# Redesigning a minibinder against a DUF2218 protein

The target was a DUF2218 domain-containing protein from Gammaproteobacteria.

Target sequence: MMRFQGQADTASAALYMNKLCKHFAHKVAVKVDQQQAQADFPFGHCTMLATHQQLQFDCTAADLKAAIQLRFVLDDHLQRFARREALRIEWDAQALPPLSAAEPTEEPSA

Starting binder: GEKLISEKEAEKLIRSYKRVVKELGDKEMEKDLDKAADKILNKYKKEGVKELSRDAVISRLNFVLAKHLFSPKNPEYAPFHPPSKKKLLKQ

Predicted complex (target, then binder):
């Protein structure tokens, strides 16, 4: 079981959470309750929390492949809905290359 | 803005994709990734291009991942099967 977390900095977190949930509800079981949402994908589970500054993601998957699948779907769909902001999810445990076309914020080189 | 990357930067990016795909153990994905990587690097080496769009390189590599991760042979993933090659590469 793999657990991974990420966040996207935005003042429009609730808007994007609702857009993601409306889209995913056509495909999977989704529950939305105020500033929280849950989605059950074939490859894992995702809980979303919309704050005033962030859309937060808390995810679980059975193995590495499932984790990559879930992350890919979330990155791809958020990029589609938030293209104007070039918004992308910053994942805390980075085993994957960047999946977004948005320009990354890079750490300073040593 | 669209960031341009050198051959060295593209090689670093390709290496990180290869590391992940090798850990997955999918031999067909490894083969396709090698082919995509070769096509990218040939633009630098054979066509004399000094820099390529980072987004274009990533989109080409991500197409390989999406093709294998969401194979049409797995009907469970039907809602998440990849869009057409044209749409993914335009990302």
């Amino acid at each position: 079981m793999m657990r991974f977390q990420g966040q996207a900095d935005t003042a429009s977190a609730a808007l994007y959470m609702n857009k993601l949930c409306k889209h995913f509800a056509h495909k999977v079981a989704v529950k939305v309750d105020q500033q929280q949402a849950q989605a059950d994908f074939p490859f894992g589970h995702c809980t979303m929390l919309a704050t005033h500054q962030q859309l937060q993601f808390d995810c679980t998957a059975a193995d590495l492949k499932a984790a990559i699948q879930l992350r890919f779907v979330l990155d791809d769909h958020l990029q589609r809905f938030a293209r104007r902001e070039a918004l992308r999810i910053e994942w805390d445990a980075q085993a994957l290359p960047p999946l977004s076309a948005a320009e990354p914020t890079e750490e300073p080189s040593a | 803005g669209e960031k341009l990357i050198s051959e060295k930067e593209a090689e670093k990016l390709i290496r990180s994709y290869k590391r992940v795909v090798k850990e997955l153990g999918d031999k067909e994905m490894e083969k396709d990734l090698d082919k995509a990587a070769d096509k990218i690097l040939n633009k630098y080496k054979k066509e004399g291009v000094k820099e390529l769009s980072r987004d274009a390189v990533i989109s080409r590599l991500n197409f390989v991942l999406a093709k294998h991760l969401f194979s049409p042979k797995n009907p469970e993933y039907a809602p998440f099967h990849p869009p057409s090659k044209k749409k993914l590469l335009k990302q």

All structures and outcomes described here were computed predictions, not experimental measurements.

## 1. V20W, N62I and K87D

In the starting binder, V20 touched target P97, N62 met target F72 and hydrogen-bonded to the target's L99 backbone, and K87 sat near the like-charged target R80. One would expect this candidate to bind far more weakly than the starting design. No reliable pose emerged, leaving the cause uncertain, although bulky tryptophan or the loss of asparagine's hydrogen bond may have contributed. The starting design remained the running best.

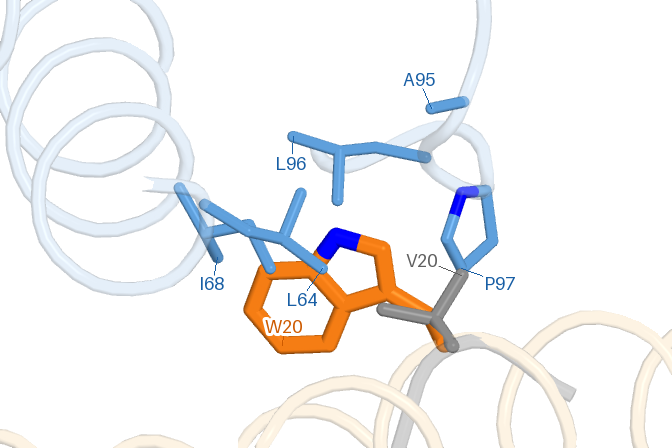
V20W overlaid on the earlier pose near target L64, I68 and P97, with the old side chain gray, the new one orange and target residues blue. Here and below, any dashes link polar atoms that lie close in one sampled model; the text goes by what most predictions agree on, which may be fewer bonds.

## 2. L24R, I58L and Y77R

Binder L24, in helix 1, lay against target L64, K65 and I68, and loop residue Y77 against target P42 and F43. Binder I58 had no steady partner. The candidate showed much poorer predicted binding and was dropped. It could not be placed confidently, perhaps because charged arginines suited these largely nonpolar patches badly.

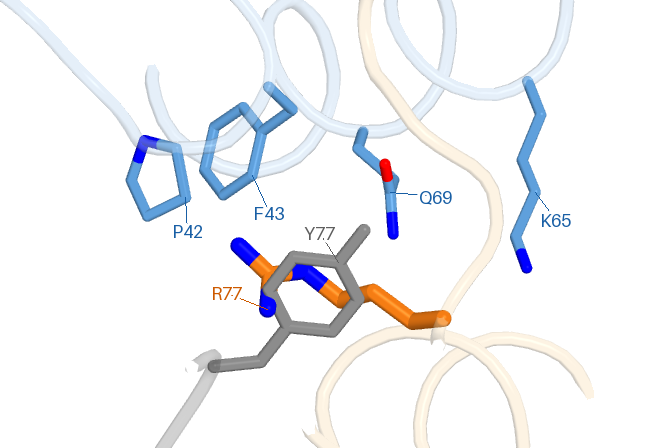
Y77R overlaid on the earlier pose near target P42, F43, K65 and Q69.

## 3. E23N, Y77E and Q91I

Binder E23 touched target L64, Y77 touched target P42 and F43, and the terminal Q91 made no lasting contact. These substitutions probably made little difference to predicted binding and were not kept. N23 only grazed target L64, and E77 target F43 and Q69, suggesting that neither original contact was essential.

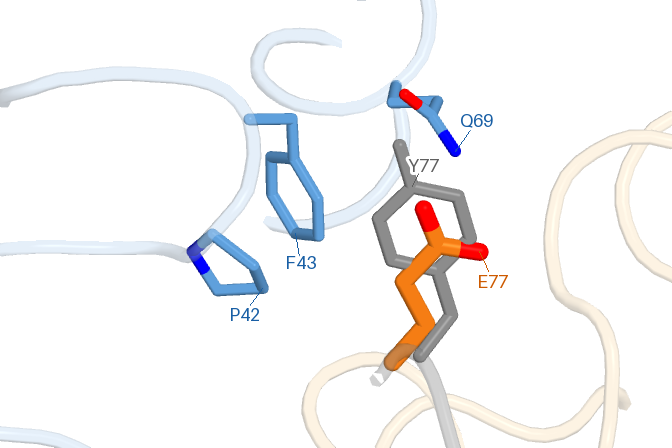
Y77E beside target P42, F43 and Q69.

## 4. A66K

Binder A66, in helix 3, rested on target F72. Relative to the running best, A66K made a far better predicted binder and was carried forward. Lysine kept that contact and added a salt bridge to target D76. The pose shifted, bringing binder R54 onto target E103 and drawing binder E76 and Y77 off target P42. Lysine likely suited this site because its hydrocarbon stem could cover the aromatic ring while its charged tip reached the acid.

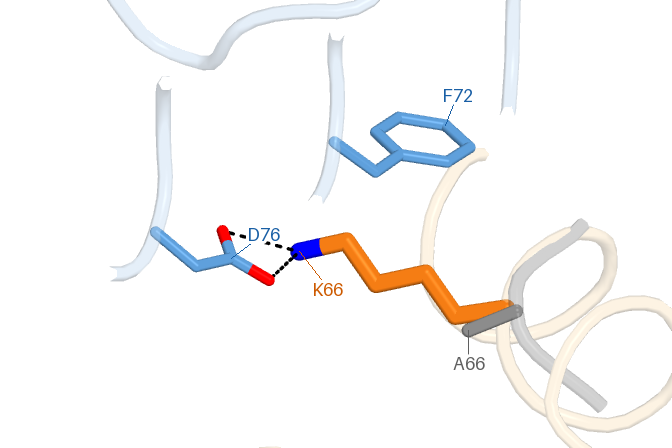
A66K beside target F72 and D76.

## 5. N62Y, F70A and P83D

Binder N62 touched target F72, loop residue F70 covered target Q69, F72 and V73, and P83 met target R80. In silico, the substitutions lowered affinity, and they were discarded. In a shifted pose, Y62 added target L99 and S100, and D83 paired with target R80, but A70 retained only target F72. Losing the phenyl ring may have outweighed the gains.

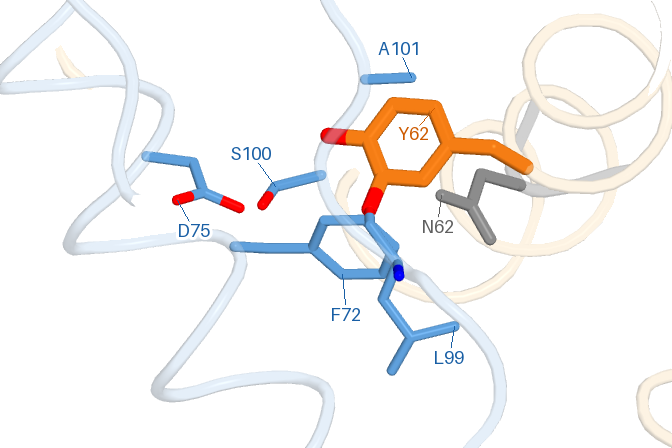
N62Y near target F72, L99 and S100, with the old binder overlaid on the new pose.

## 6. L65F

Binder L65, in helix 3, contacted target F72 and L99. In the model, L65F probably left the binder holding less tightly, so leucine stayed. Phenylalanine touched target I68 and F72 but lost target L99, suggesting that shape mattered here as well as hydrophobicity.

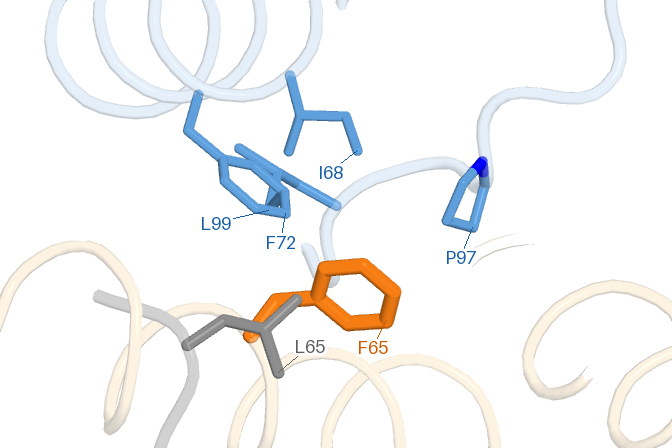
L65F among target I68, F72, P97 and L99.

## 7. E23D, D55I and L69I

Binder E23 touched target L64, and D55 brushed target A101. Binder L69, in helix 3, nestled against target K65, I68, Q69 and F72, its backbone hydrogen-bonding to that glutamine. One would expect this candidate to bind more weakly than the running best, which stood. D23 scarcely reached target L64, I55 met target R88, and I69 kept only target I68 and Q69, without the hydrogen bond. Isoleucine, branched nearer the backbone, plausibly fitted less well.

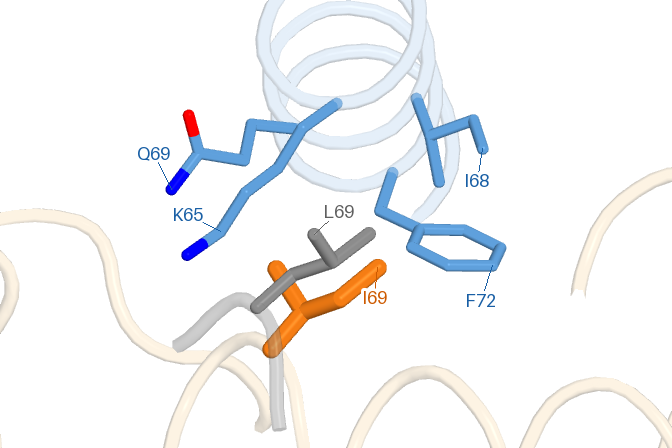
L69I against target K65, I68, Q69 and F72.

## 8. E23G, F70Y and Y77Q

Binder E23 contacted target L64; F70, target Q69, F72 and V73; and Y77, target F43 and Q69. The candidate showed essentially unchanged predicted binding and was not adopted. The pose moved and G23 and Q77 made only glancing contact, while Y70 lay on target F72, V73 and D76. Tyrosine apparently could stand in for phenylalanine.

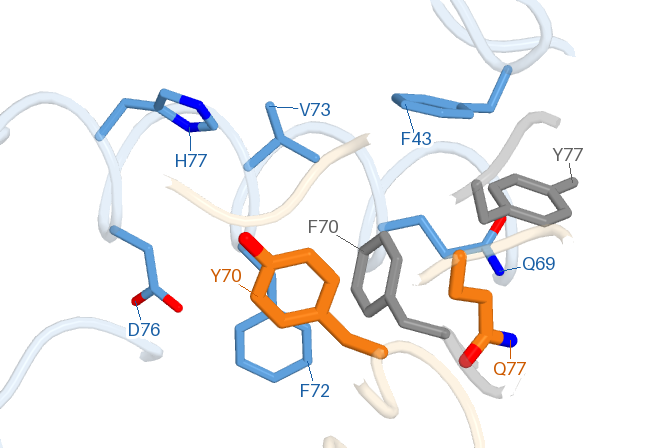
F70Y and Y77Q near target F43, Q69, F72, V73 and D76.

## 9. R54Y, S59E and K66E

In binder helix 3, R54 touched target E103, S59 had no steady partner, and K66 engaged target F72 and D76. These substitutions probably impaired modelled binding severely and were rejected. No dependable pose was found. Repulsion between E66 and target D76 was a plausible cause, though not separable from the other changes.

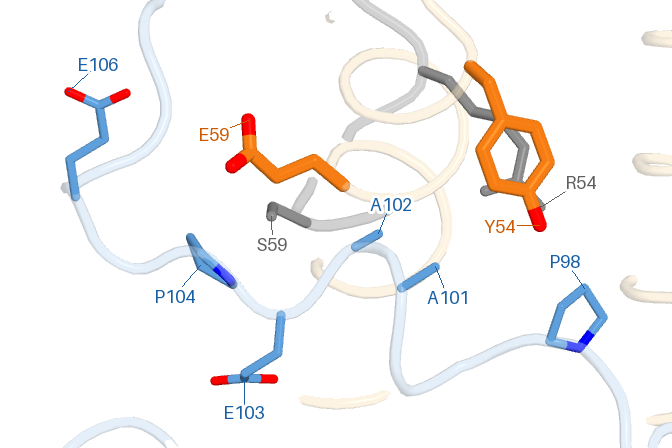
R54Y and S59E near target A102, E103, P104 and E106.

## 10. V20A, D55L and L65A

Binder V20 touched target P97, D55 grazed target A101, and L65 met target F72 and L99. Relative to the running best, the substitutions made a far poorer predicted binder, which was set aside. Its position on the target was uncertain. The alanines may have removed too much nonpolar surface.

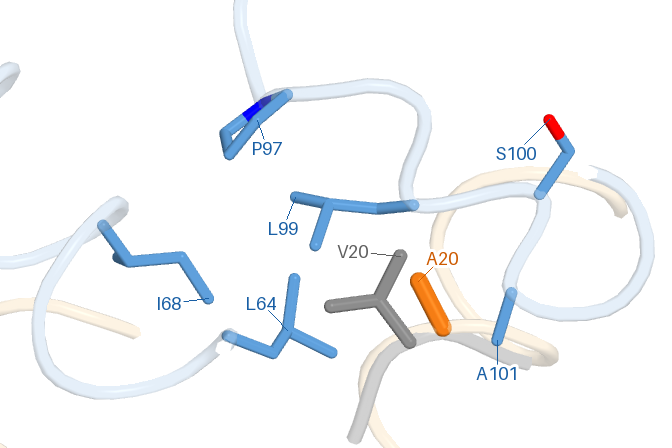
V20A near target L64, I68, P97 and L99.

## 11. D55V, F70H and H81E

Binder D55 brushed target A101, F70 covered target Q69, F72 and V73, and loop residue H81 lacked a steady contact. In silico, the substitutions lowered affinity and were not retained. V55 reached target R88, and E81 skimmed target H23, K27 and H77. H70 lost target V73, while binder L69 lost packing against target Q69 and F72. The smaller, more polar histidine probably covered this patch less well.

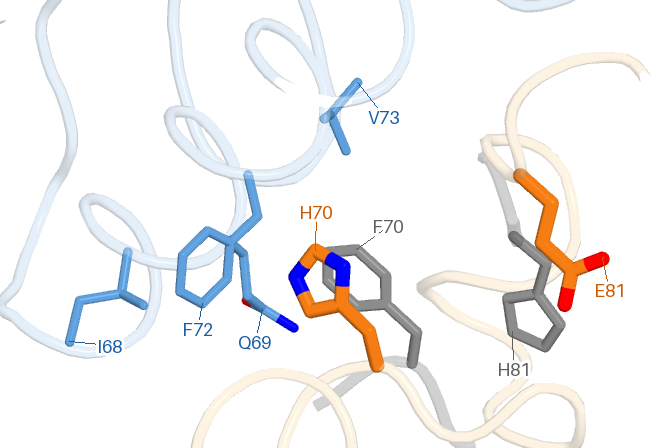
F70H and H81E with target I68, Q69, F72 and V73.

## 12. P79K, F80M and H81M

In the binder's loop, P79 grazed target K27, F80 lay against target K27, V28, F41, P42, F43 and V73, and H81 remained unengaged. The substitutions probably left the modelled binder holding more tightly, and it became the running best.

With the pose shifted, the K79 backbone hydrogen-bonded to target K27, M80 kept target K27, V28, P42 and F43, and M81 settled on target F72, V73 and D76. Binder E76 and Y77 regained target P42. Flexible methionines may have spread the loop over more nonpolar surface, although no substitution was tested alone.

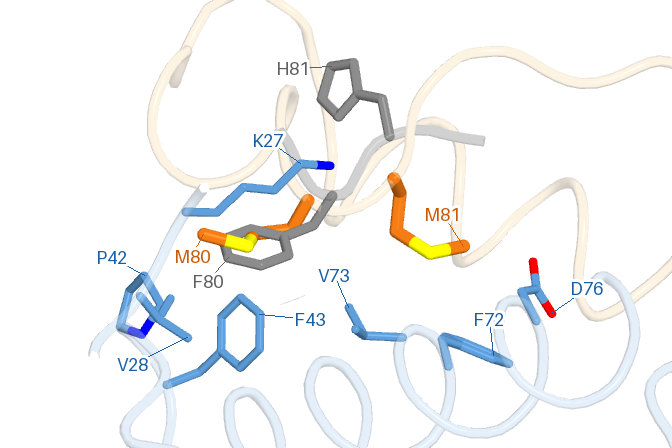
F80M and H81M against target K27, V28, P42, F43, F72, V73 and D76.

## 13. E28K, K85F and K86Y

Binder E28, in helix 2, and K85 and K86, in helix 4, had no steady target contacts. One would expect this candidate to bind more tightly than the running best, which it replaced. Of the new residues, only F85 even brushed the target, at E103. Elsewhere, binder L13 lost target P98, binder K43 gained target A110, and binder S59 gained target P108 and a hydrogen bond to the target's A102 backbone. The substituted residues' own contacts did not explain the gain, which may have been indirect.

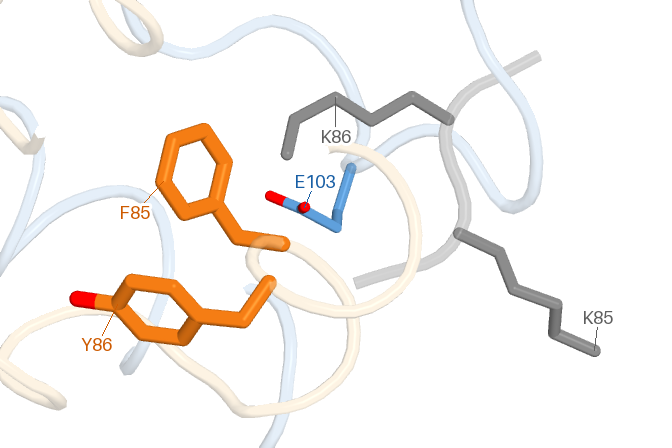
K85F and K86Y near target E103, with the old binder overlaid on the new pose.

## 14. S59V, R60Y and K66M

Binder S59 and R60 hydrogen-bonded to the target backbone at A102 and P108, respectively. Binder K66 lay on target F72 and now paired with both target D76 and E103. The candidate showed far poorer predicted binding and was dropped. V59 touched target P104, Y60 target E107 and P108, and M66 target F72. Packing alone apparently could not replace the hydrogen bonds and salt bridges.

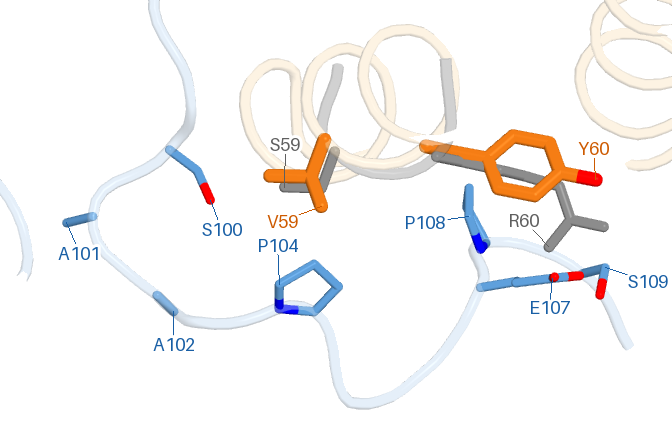
S59V and R60Y near target A102, P104, E107 and P108.

## 15. K28E, K66I and L88E

Binder K28 had no steady partner, K66 engaged target F72, D76 and E103, and L88, in helix 4, rested on target P104, T105 and E106. The substitutions probably impaired computed binding greatly and were discarded. The pose shifted, E28 and E88 made no lasting contact, and I66 kept only target F72. Lost salt bridges and a new negative charge near the target's acidic tail were both likely contributors.

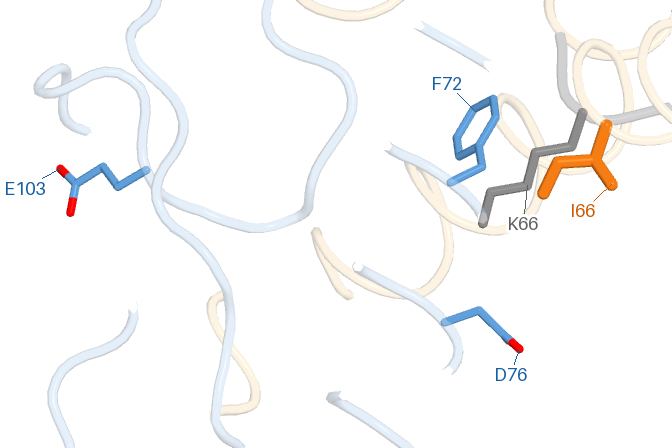
K66I beside target F72, D76 and E103.

## 16. L88Y

Binder L88 lay along target P104, T105 and E106. Relative to the running best, L88Y made a roughly equivalent predicted binder, and leucine stayed. Tyrosine found no steady partner, and binder S59 and N62 lost their hydrogen bonds to the target backbone. These tail contacts therefore seemed dispensable.

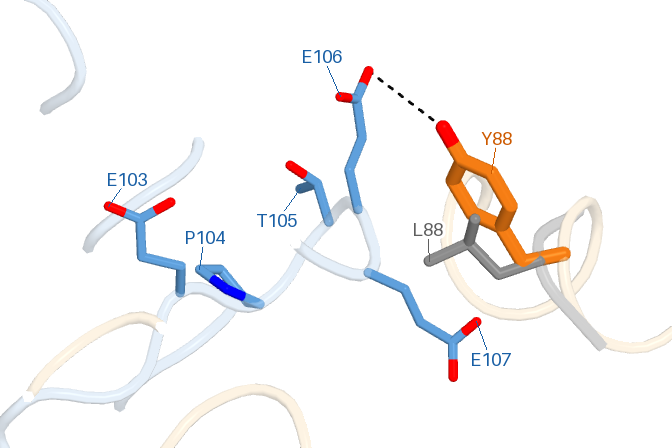
L88Y near target P104, T105 and E106.

## 17. E23D, R60K and K66R

Binder E23 touched target L64, R60 held target P108 and A110, and K66 engaged target F72, D76 and E103. In silico, these conservative substitutions lowered affinity and were not kept. D23 only grazed target L64, K60 had no steady contact, and R66 kept target F72 and D76 but lost target E103. Side-chain geometry apparently mattered even with charge preserved.

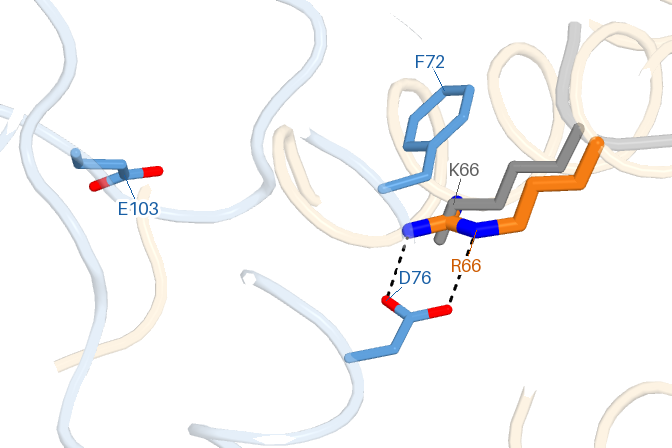
K66R beside target F72, D76 and E103.

## 18. D32E, R54E and K66I

Binder D32 lacked a steady contact, R54 brushed target P98, and K66 engaged target F72, D76 and E103. The substitutions probably left the modelled binder holding far less tightly, and the running best stood. E32 stayed unengaged, E54 formed a salt bridge with target R88, and I66 retained only target F72. The new ion pair seemingly could not offset those lost at position 66.

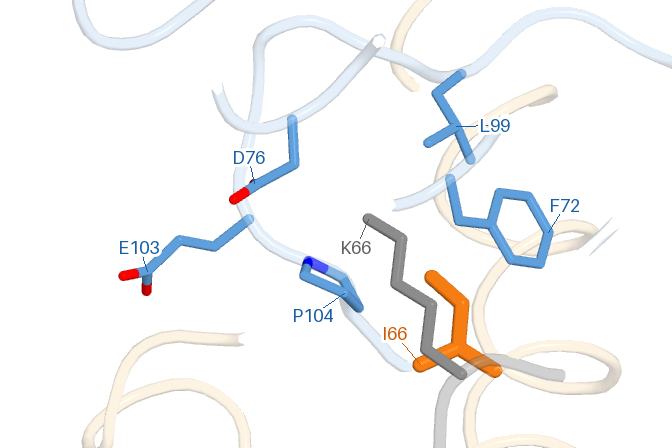
K66I among target F72, D76, L99, E103 and P104.

## The final design and its lessons

The best design was candidate 13, carrying E28K, A66K, P79K, F80M, H81M, K85F and K86Y. It was predicted to bind far better than the start, with a confidently modelled interface.

Final binder: GEKLISEKEAEKLIRSYKRVVKELGDKKMEKDLDKAADKILNKYKKEGVKELSRDAVISRLNFVLKKHLFSPKNPEYAKMMPPSFYKLLKQ

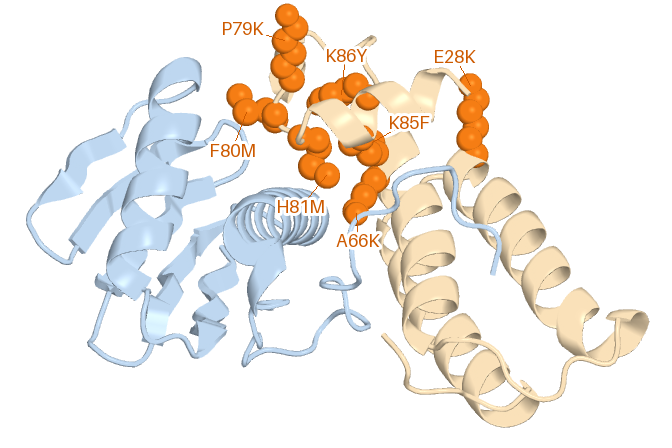
The final complex, with the target pale blue, the binder pale orange and side chains that differ from the start as orange spheres.

The predictions favored a binder that covered the nonpolar surface around target F72 while pairing with target D76. Lysine at binder position 66 did both and was the only improvement isolated by a single substitution. Around it, they favored leucines at binder positions 65 and 69, and phenylalanine or tyrosine at 70. Grouped substitutions supported the binder's K79, M80 and M81 loop and, more tentatively, nonpolar V20 and L24, with R60 facing the target's tail. Binder positions 23, 77 and 88 tolerated some change.

The predictions argued against an acidic or purely nonpolar residue at binder position 66 and against phenylalanine at 65. With less certainty, because other changes accompanied them, they also disfavored alanine at 65, isoleucine at 69, alanine or histidine at 70, and arginine at 24.